# Refining a minibinder against a Eubacteriales rhodanese domain protein

The target, a rhodanese domain protein from Eubacteriales: MEAFGATVPVNKNYIIDLPEAKEILADQERSKLVDIRSWEEYIGTTSGYSYIEGKGRPAGAAWGHDLNNYRNIDNTMKNAAEIKSMWNEWGISPDQRLSFFCGTGWRAAEVLIYAEVMGLENISLFDGGWNEWQDDASNPIELGESN

The starting binder, 72 residues long: MDKEDLRIKVDGNNVEAIDGDADSPYAKTIIKLLKLLKQWKSSSPDPDNSRKGIRFILRLMFLFVDNIDDDD

Computed backbone of the complex, before any changes:
Amino acid sequence: MEAFGATVPVNKNYIIDLPEAKEILADQERSKLVDIRSWEEYIGTTSGYSYIEGKGRPAGAAWGHDLNNYRNIDNTMKNAAEIKSMWNEWGISPDQRLSFFCGTGWRAAEVLIYAEVMGLENISLFDGGWNEWQDDASNPIELGESN
Amino acid sequence: MDKEDLRIKVDGNNVEAIDGDADSPYAKTIIKLLKLLKQWKSSSPDPDNSRKGIRFILRLMFLFVDNIDDDD
């Protein structure tokens, strides 16, 4: 389908696959694969799921804070400036192509909707998440803190 | 545009708009999408069903959010 010369209406696709996630990681200047898991999941202390054995993160993924940090104590969504500040601390720019992921997609899907509310356009979800990434040993991973 | 001022509250499955533009078509659509996301997660946590639900909800977001600002 994509290999044909015919035009395909594929703009505004919020979902990317694993090869596209690898393309995002390959261009750290213009894009970020953003991890919406706990710090412990990101550094590899836990997988976060009883049915996932692999620990760590896709190599090059940036920690985007867990989902609970996107809301205030009263459960209201943080404003755009607050969220952008959280991202900037971890090398994530709202001007980049941002693709969010988590374990199986739920936490990242909620953040994707928050990013839509913030008015961001170049955003997507890697819905396979850590569950898919860790299932193939050829996919590069990182453990521990990143600088 | 009103979406920059949209404030939402997400307390488990309870999702509501809490600013003065809460009745806008945009706000209503965002609230419905978040409710569907939470509801689908609660009903079937299996990974395959997770991908189906998320893809469906995000395709709705693509279809309806892009059309609200222009065509309502």

The site centres on a target helix bearing Trp106, Ala109, Ile113 and Val117, which the binder meets with two helices of its own. On one side, the binder's first strand pairs with the target backbone at Asn75 and Met77. On the other, its second helix reaches the target's Tyr14, Ile15 and Asp127.

Every structure and binding effect described here is a computational prediction, not a measurement. Mutations are always in the binder, and each variant is built from and compared with the incumbent, the best design so far.

## 1. Position 54

Predicted consequence of phenylalanine in place of Ile54: weakened binding. The isoleucine rests against the target's Gly105 and Trp106. The ring leaves Gly105 and extends to Ala109, Leu125 and Asp127, while binder Leu37 loses the target's Trp106 and Ala109. The added bulk may disturb neighbouring packing, so reaching more residues need not mean fitting better.

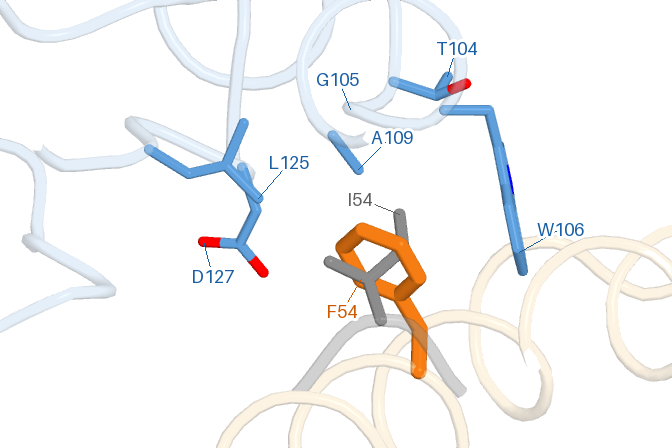
Phenylalanine (orange) in place of Ile54 (gray), with target residues in blue, including Gly105, Trp106 and Ala109. Dashes in these pictures mark polar contacts in a single prediction; only those that persist from model to model count as bonds in the text.

## 2. Positions 9, 37 and 58

With tyrosine in place of Lys9, tryptophan in place of Leu37 and tyrosine in place of Leu58, predicted engagement of the target wanes sharply. No reliable bound arrangement emerges, so the new contacts are unknown. In the incumbent, Leu37 lies against the target's central helix, and Leu58 among the target's Tyr14, Ile15, Leu112 and Leu125. Larger rings may not fit there, though no single mutation can be blamed.

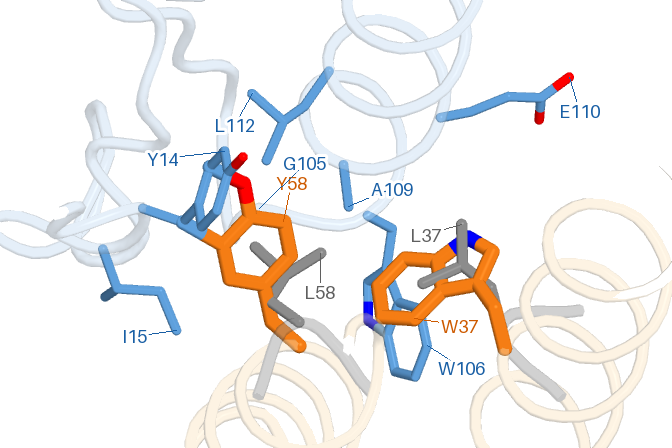
Tyrosine in place of Leu58 and tryptophan in place of Leu37, with target Tyr14, Ile15, Trp106 and Ala109.

## 3. Positions 3 and 9

Checked in silico, leucine in place of Lys3 with glutamate in place of Lys9 looks like a major downgrade. Leu3, in a loop, gains contact with target Val117. On the strand, Glu9 keeps target Asn75 but loses Thr76, and binder Val10 parts from target Tyr114. A negative charge near target Asp74 could be unfavorable, but its effect is not isolated.

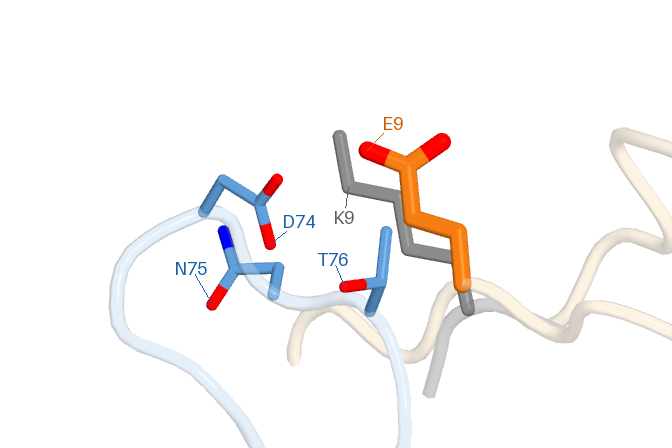
Glutamate in place of Lys9, with target Asp74, Asn75 and Thr76.

## 4. Positions 37 and 47

With phenylalanine in place of Leu37 and glutamate in place of Pro47, the target is expected to be bound worse than by the incumbent. Phe37 trades target Glu110 for Ile113. Glu47, in the second helix, gives up proline's contact with target Tyr51 for a hydrogen bond to Asn131. Binder Ile8 and Val10 also lose side-chain packing, and the new polar contact apparently does not make up for these shifts.

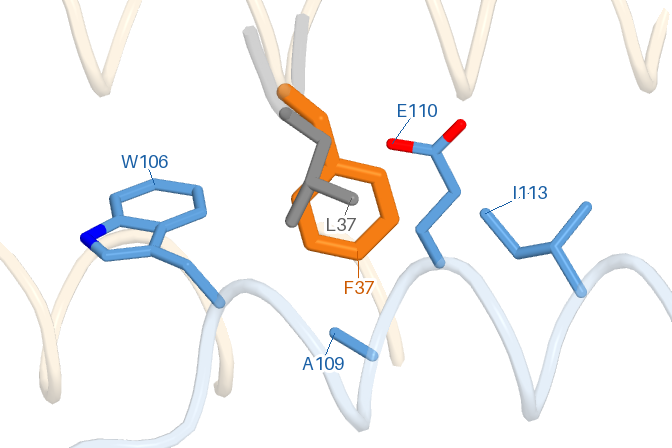
Phenylalanine in place of Leu37, with target Trp106, Ala109, Glu110 and Ile113.

## 5. Position 41

Computed against the incumbent, glutamine in place of Lys41 is positive for binding. Both side chains lie against target Trp106 from the first helix, so the contacts do not explain the gain. Perhaps a neutral amide is easier than a charge to shield from water beside the ring. This variant becomes the incumbent.

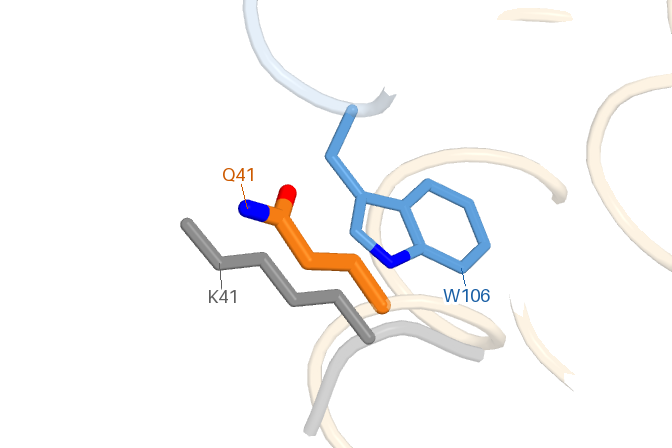
Glutamine in place of Lys41, with target Trp106.

## 6. Positions 34 and 40

Predicted consequence of lysine in place of both Leu34 and Trp40: greatly weakened binding. The complex cannot be modelled with confidence. These first-helix residues had covered the target's Ile113 and Trp106, respectively, and charged replacements probably suit such nonpolar surfaces poorly.

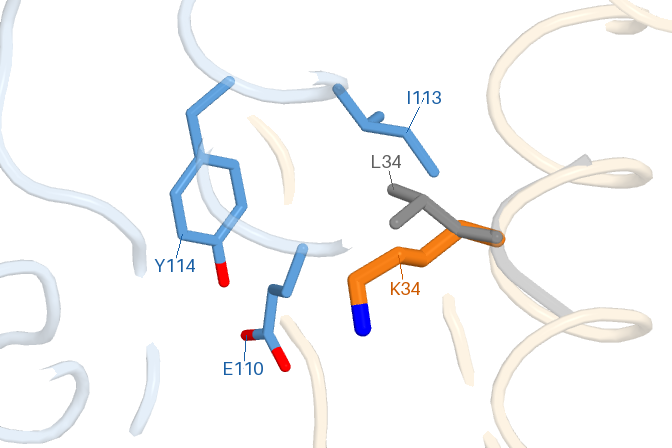
Lysine in place of Leu34, with target Glu110, Ile113 and Tyr114.

## 7. Positions 62 and 65

With glycine in place of Phe62 and leucine in place of Val65, modelled engagement intensifies. Late in the second helix, Gly62 only grazes the target's Asn11 and Tyr14, where the ring had rested. Leu65 settles against target Glu116, which valine scarcely reached. Binder Arg7 also gains a hydrogen bond to the backbone of target Met77, while some packing elsewhere is lost. Removing bulk and adding reach may together reseat the binder. Both mutations carry forward.

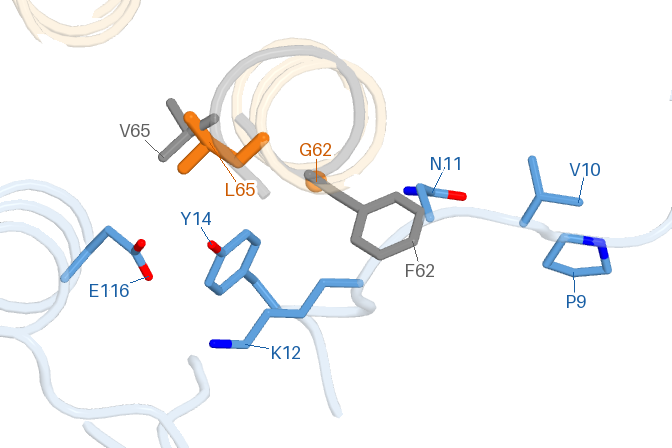
Glycine in place of Phe62 and leucine in place of Val65, with target Asn11, Lys12, Tyr14 and Glu116.

## 8. Position 66

In silico, glutamate in place of Asp66 looks like a wash. Aspartate touches target Asn11 and hydrogen-bonds to the backbone of Lys12, whereas the longer glutamate simply leans against Lys12. This end of the helix seems to tolerate either arrangement, and the incumbent stays.

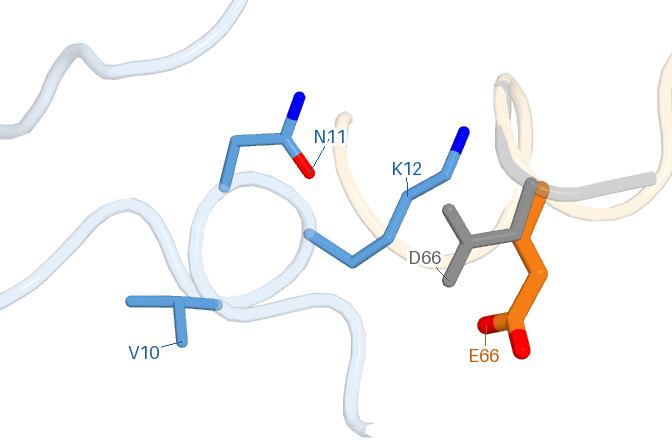
Glutamate in place of Asp66, with target Val10, Asn11 and Lys12.

## 9. Position 51

With lysine in place of Arg51, the target is predicted to be bound less well than by the incumbent. Arginine, in the second helix, forms salt bridges with the target's Asp127 and Glu132. Lysine still touches Asp127, but the bridges vanish. Positive charge alone seems insufficient: arginine's longer, branched tip is probably what spans these acids.

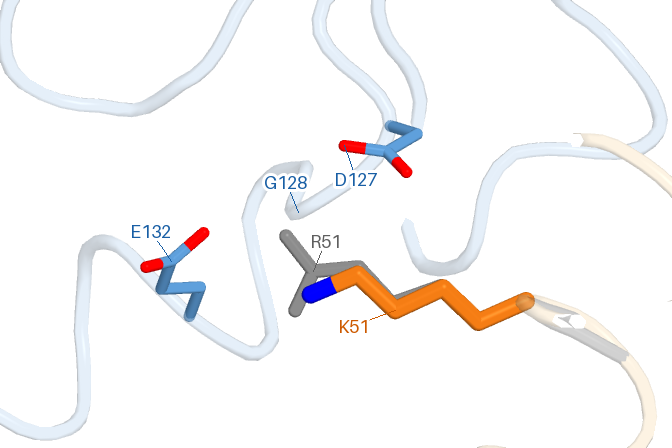
Lysine in place of Arg51, with target Asp127, Gly128 and Glu132.

## 10. Positions 8, 47 and 66

Valine in place of Ile8, isoleucine in place of Pro47 and serine in place of Asp66 together compute as positive for binding. Val8 retains the backbone pairing with target Met77 and adds side-chain contact with Met77 and Tyr114. Ile47 keeps target Tyr51, and Ser66 hydrogen-bonds to the target backbone at Val10 as well as Lys12. Binder Ile30 also regains target Ile113. A snugger fit is plausible, but the credit cannot be divided. All three mutations join the incumbent.

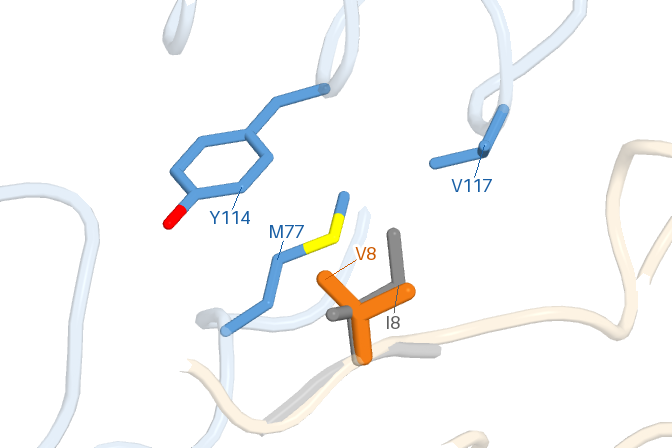
Valine in place of Ile8, with target Met77, Tyr114 and Val117.

## 11. Positions 59 and 69

Predicted consequence of tyrosine in place of Arg59 and glutamate in place of Asp69: preserved binding. Tyr59 leaves target Ile15 and merely brushes Asn11, while loop position 69 makes no lasting contact with either side chain. Both positions appear peripheral, and neither mutation is kept.

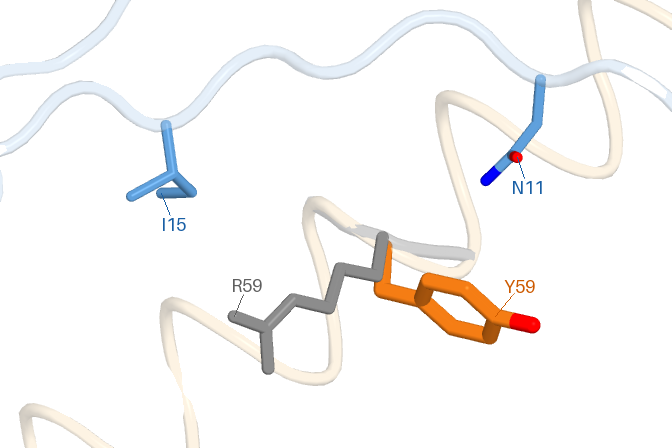
Tyrosine in place of Arg59, with target Asn11 and Ile15.

## 12. Positions 9 and 41

With isoleucine in place of Lys9 and lysine in place of Gln41, predicted engagement wanes. The contacts offer no explanation: position 9 still meets the target's Asn75 and Thr76, and position 41 still meets Trp106. Restoring Lys41 undoes the gain of variant 5, so it likely contributes, leaving the effect of Ile9 uncertain.

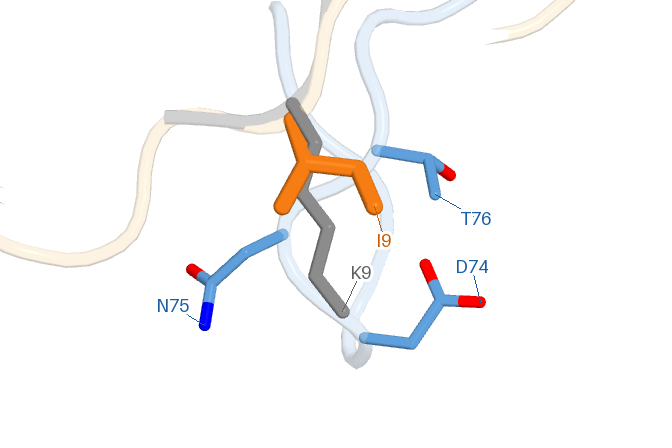
Isoleucine in place of Lys9, with target Asp74, Asn75 and Thr76.

## 13. Positions 34, 47 and 54

Checked in silico, tryptophan in place of Leu34, leucine in place of Ile47 and threonine in place of Ile54 look like a severe downgrade. Trp34 spreads beyond target Ile113 to Glu110 and Tyr114, while binder Arg7 and Val8 lose packing. Leu47 moves from target Tyr51 to Thr104, and the small, polar Thr54 loses target Gly105 and Trp106. Crowding at one spot and a gap at another could both contribute.

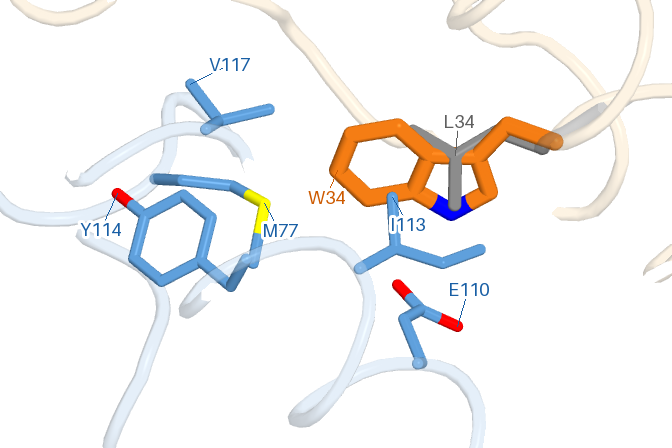
Tryptophan in place of Leu34, with target Met77, Glu110, Ile113 and Tyr114.

## 14. Positions 26, 38 and 65

With glutamate in place of Tyr26, arginine in place of Lys38 and phenylalanine in place of Leu65, the target is expected to be held less well than by the incumbent. Tyr26, in the first helix, had covered target Val117 and hydrogen-bonded to the backbone of Glu116. Glutamate does neither, perhaps repelled by that acid. Arg38 keeps the salt bridge to target Glu110, and Phe65 stays against Glu116. Position 26 changes most visibly, but is not tested alone.

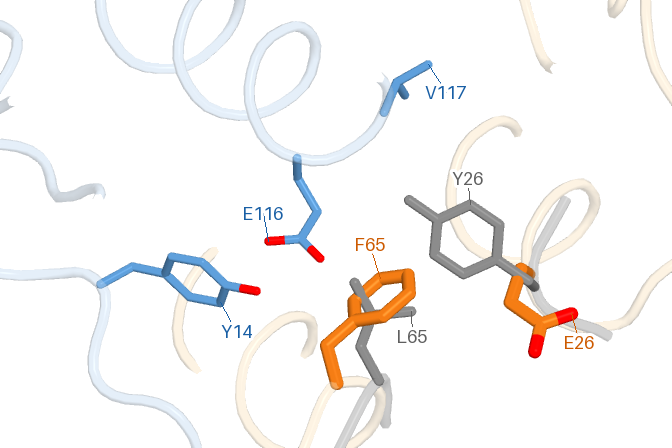
Phenylalanine in place of Leu65 and glutamate in place of Tyr26, with target Tyr14, Glu116 and Val117.

## 15. Position 61

Computed against the incumbent, phenylalanine in place of Met61 is negative for binding. Methionine, in the second helix, nestles among the target's Tyr14, Leu112 and Ile113. The ring exchanges Leu112 for Glu116, and binder Ile30 loses target Ile113. A flexible chain probably follows this surface better than a rigid ring.

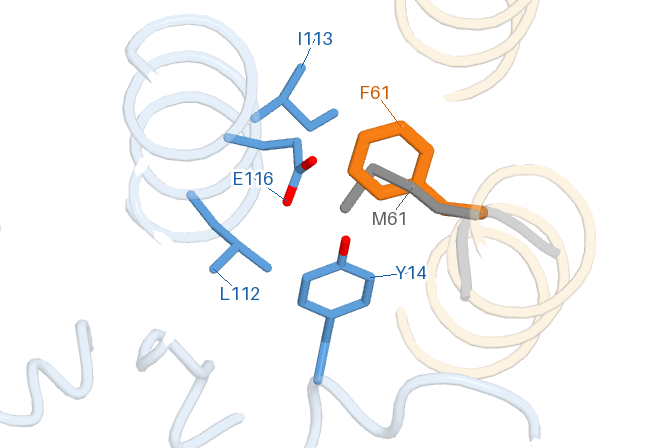
Phenylalanine in place of Met61, with target Tyr14, Leu112, Ile113 and Glu116.

## 16. Position 19

Predicted consequence of glycine in place of Asp19: essentially unchanged binding. Neither residue engages the target consistently from this loop, which likely explains the indifference. Binder Leu34 picks up target Glu110 without evident benefit, and the incumbent stays.

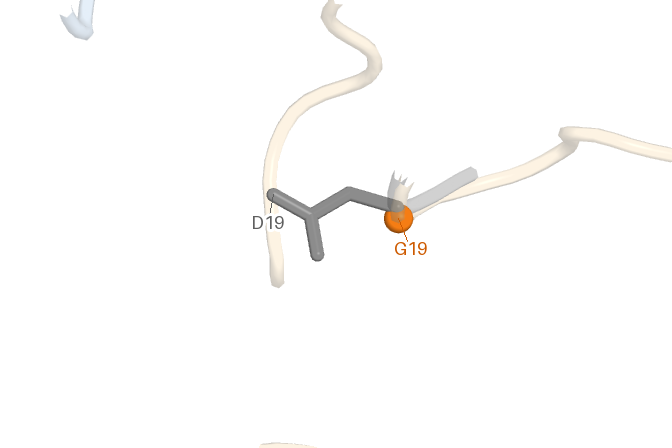
Glycine in place of Asp19, with no target residue close enough to draw.

## 17. Positions 26, 38 and 51

With phenylalanine in place of Tyr26, tryptophan in place of Lys38 and asparagine in place of Arg51, modelled engagement wanes. Phe26 stays against the target's Glu116 and Val117 but lacks the hydrogen-bonding hydroxyl. Trp38 escapes the like charge of target Arg71 but forfeits the salt bridge to Glu110. Asn51 hardly reaches target Asp127 and forms no salt bridge. Each mutation removes a polar link, and any of them may matter.

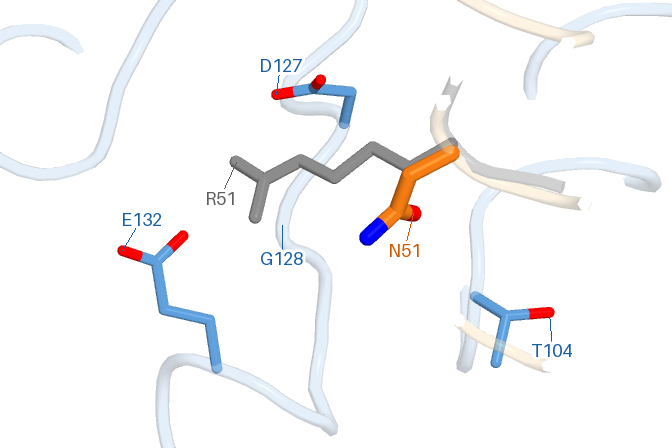
Asparagine in place of Arg51, with target Thr104, Asp127 and Glu132.

## 18. Positions 6, 30 and 51

In silico, valine in place of Leu6, leucine in place of Ile30 and tyrosine in place of Arg51 look like a steep downgrade. Val6 keeps target Val117, while Leu30 shifts from Ile113 to Glu116. Tyr51 hydrogen-bonds to target Asn131 and the backbone of Gly128, but the salt bridges are gone, and binder Arg55 loses packing against target Asp127. This echoes variant 9, though the other mutations may deepen the loss.

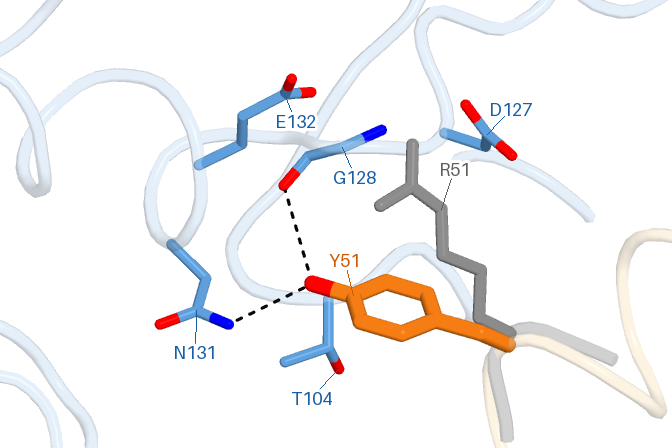
Tyrosine in place of Arg51, with target Asp127, Gly128, Asn131 and Glu132.

## The resulting design

The best design overall is variant 10, which carries Val8, Gln41, Ile47, Gly62, Leu65 and Ser66. Its interface is modelled with confidence, and it is predicted to bind far better than the starting design.

Its sequence: MDKEDLRVKVDGNNVEAIDGDADSPYAKTIIKLLKLLKQWQSSSPDIDNSRKGIRFILRLMGLFLSNIDDDD

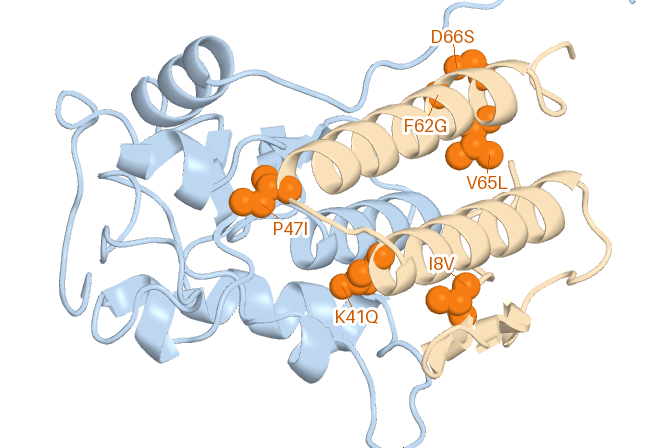
The final complex, with the target in pale blue, the binder in pale orange and side chains that differ from the start as orange spheres.

## What this target wants

The predictions favor a nonpolar core of moderately sized side chains: binder Ile30, Leu34, Leu37, Ile54, Leu58 and Met61 against the target's central helix and nearby Tyr14 and Ile15. Around target Trp106, they favor keeping binder Trp40 and using neutral glutamine at 41. They also favor arginine at binder position 51, facing target Asp127 and Glu132.

At the edges, the favored design pairs its strand with target Asn75 and Met77, using valine at 8 and retaining Lys9. It keeps Tyr26 by target Val117 and Lys38 by target Glu110, and combines Ile47, Gly62, Leu65 and Ser66 along the second helix. These preferences come from grouped mutations and are less certain. Binder positions 19, 59, 66 and 69 tolerate the substitutions tried.

The predictions argue against larger aromatic rings in the core, most directly at 54 and 61, against charged or small polar replacements for its nonpolar residues, and against giving up the salt bridges of Arg51, even when new hydrogen bonds appear in their place.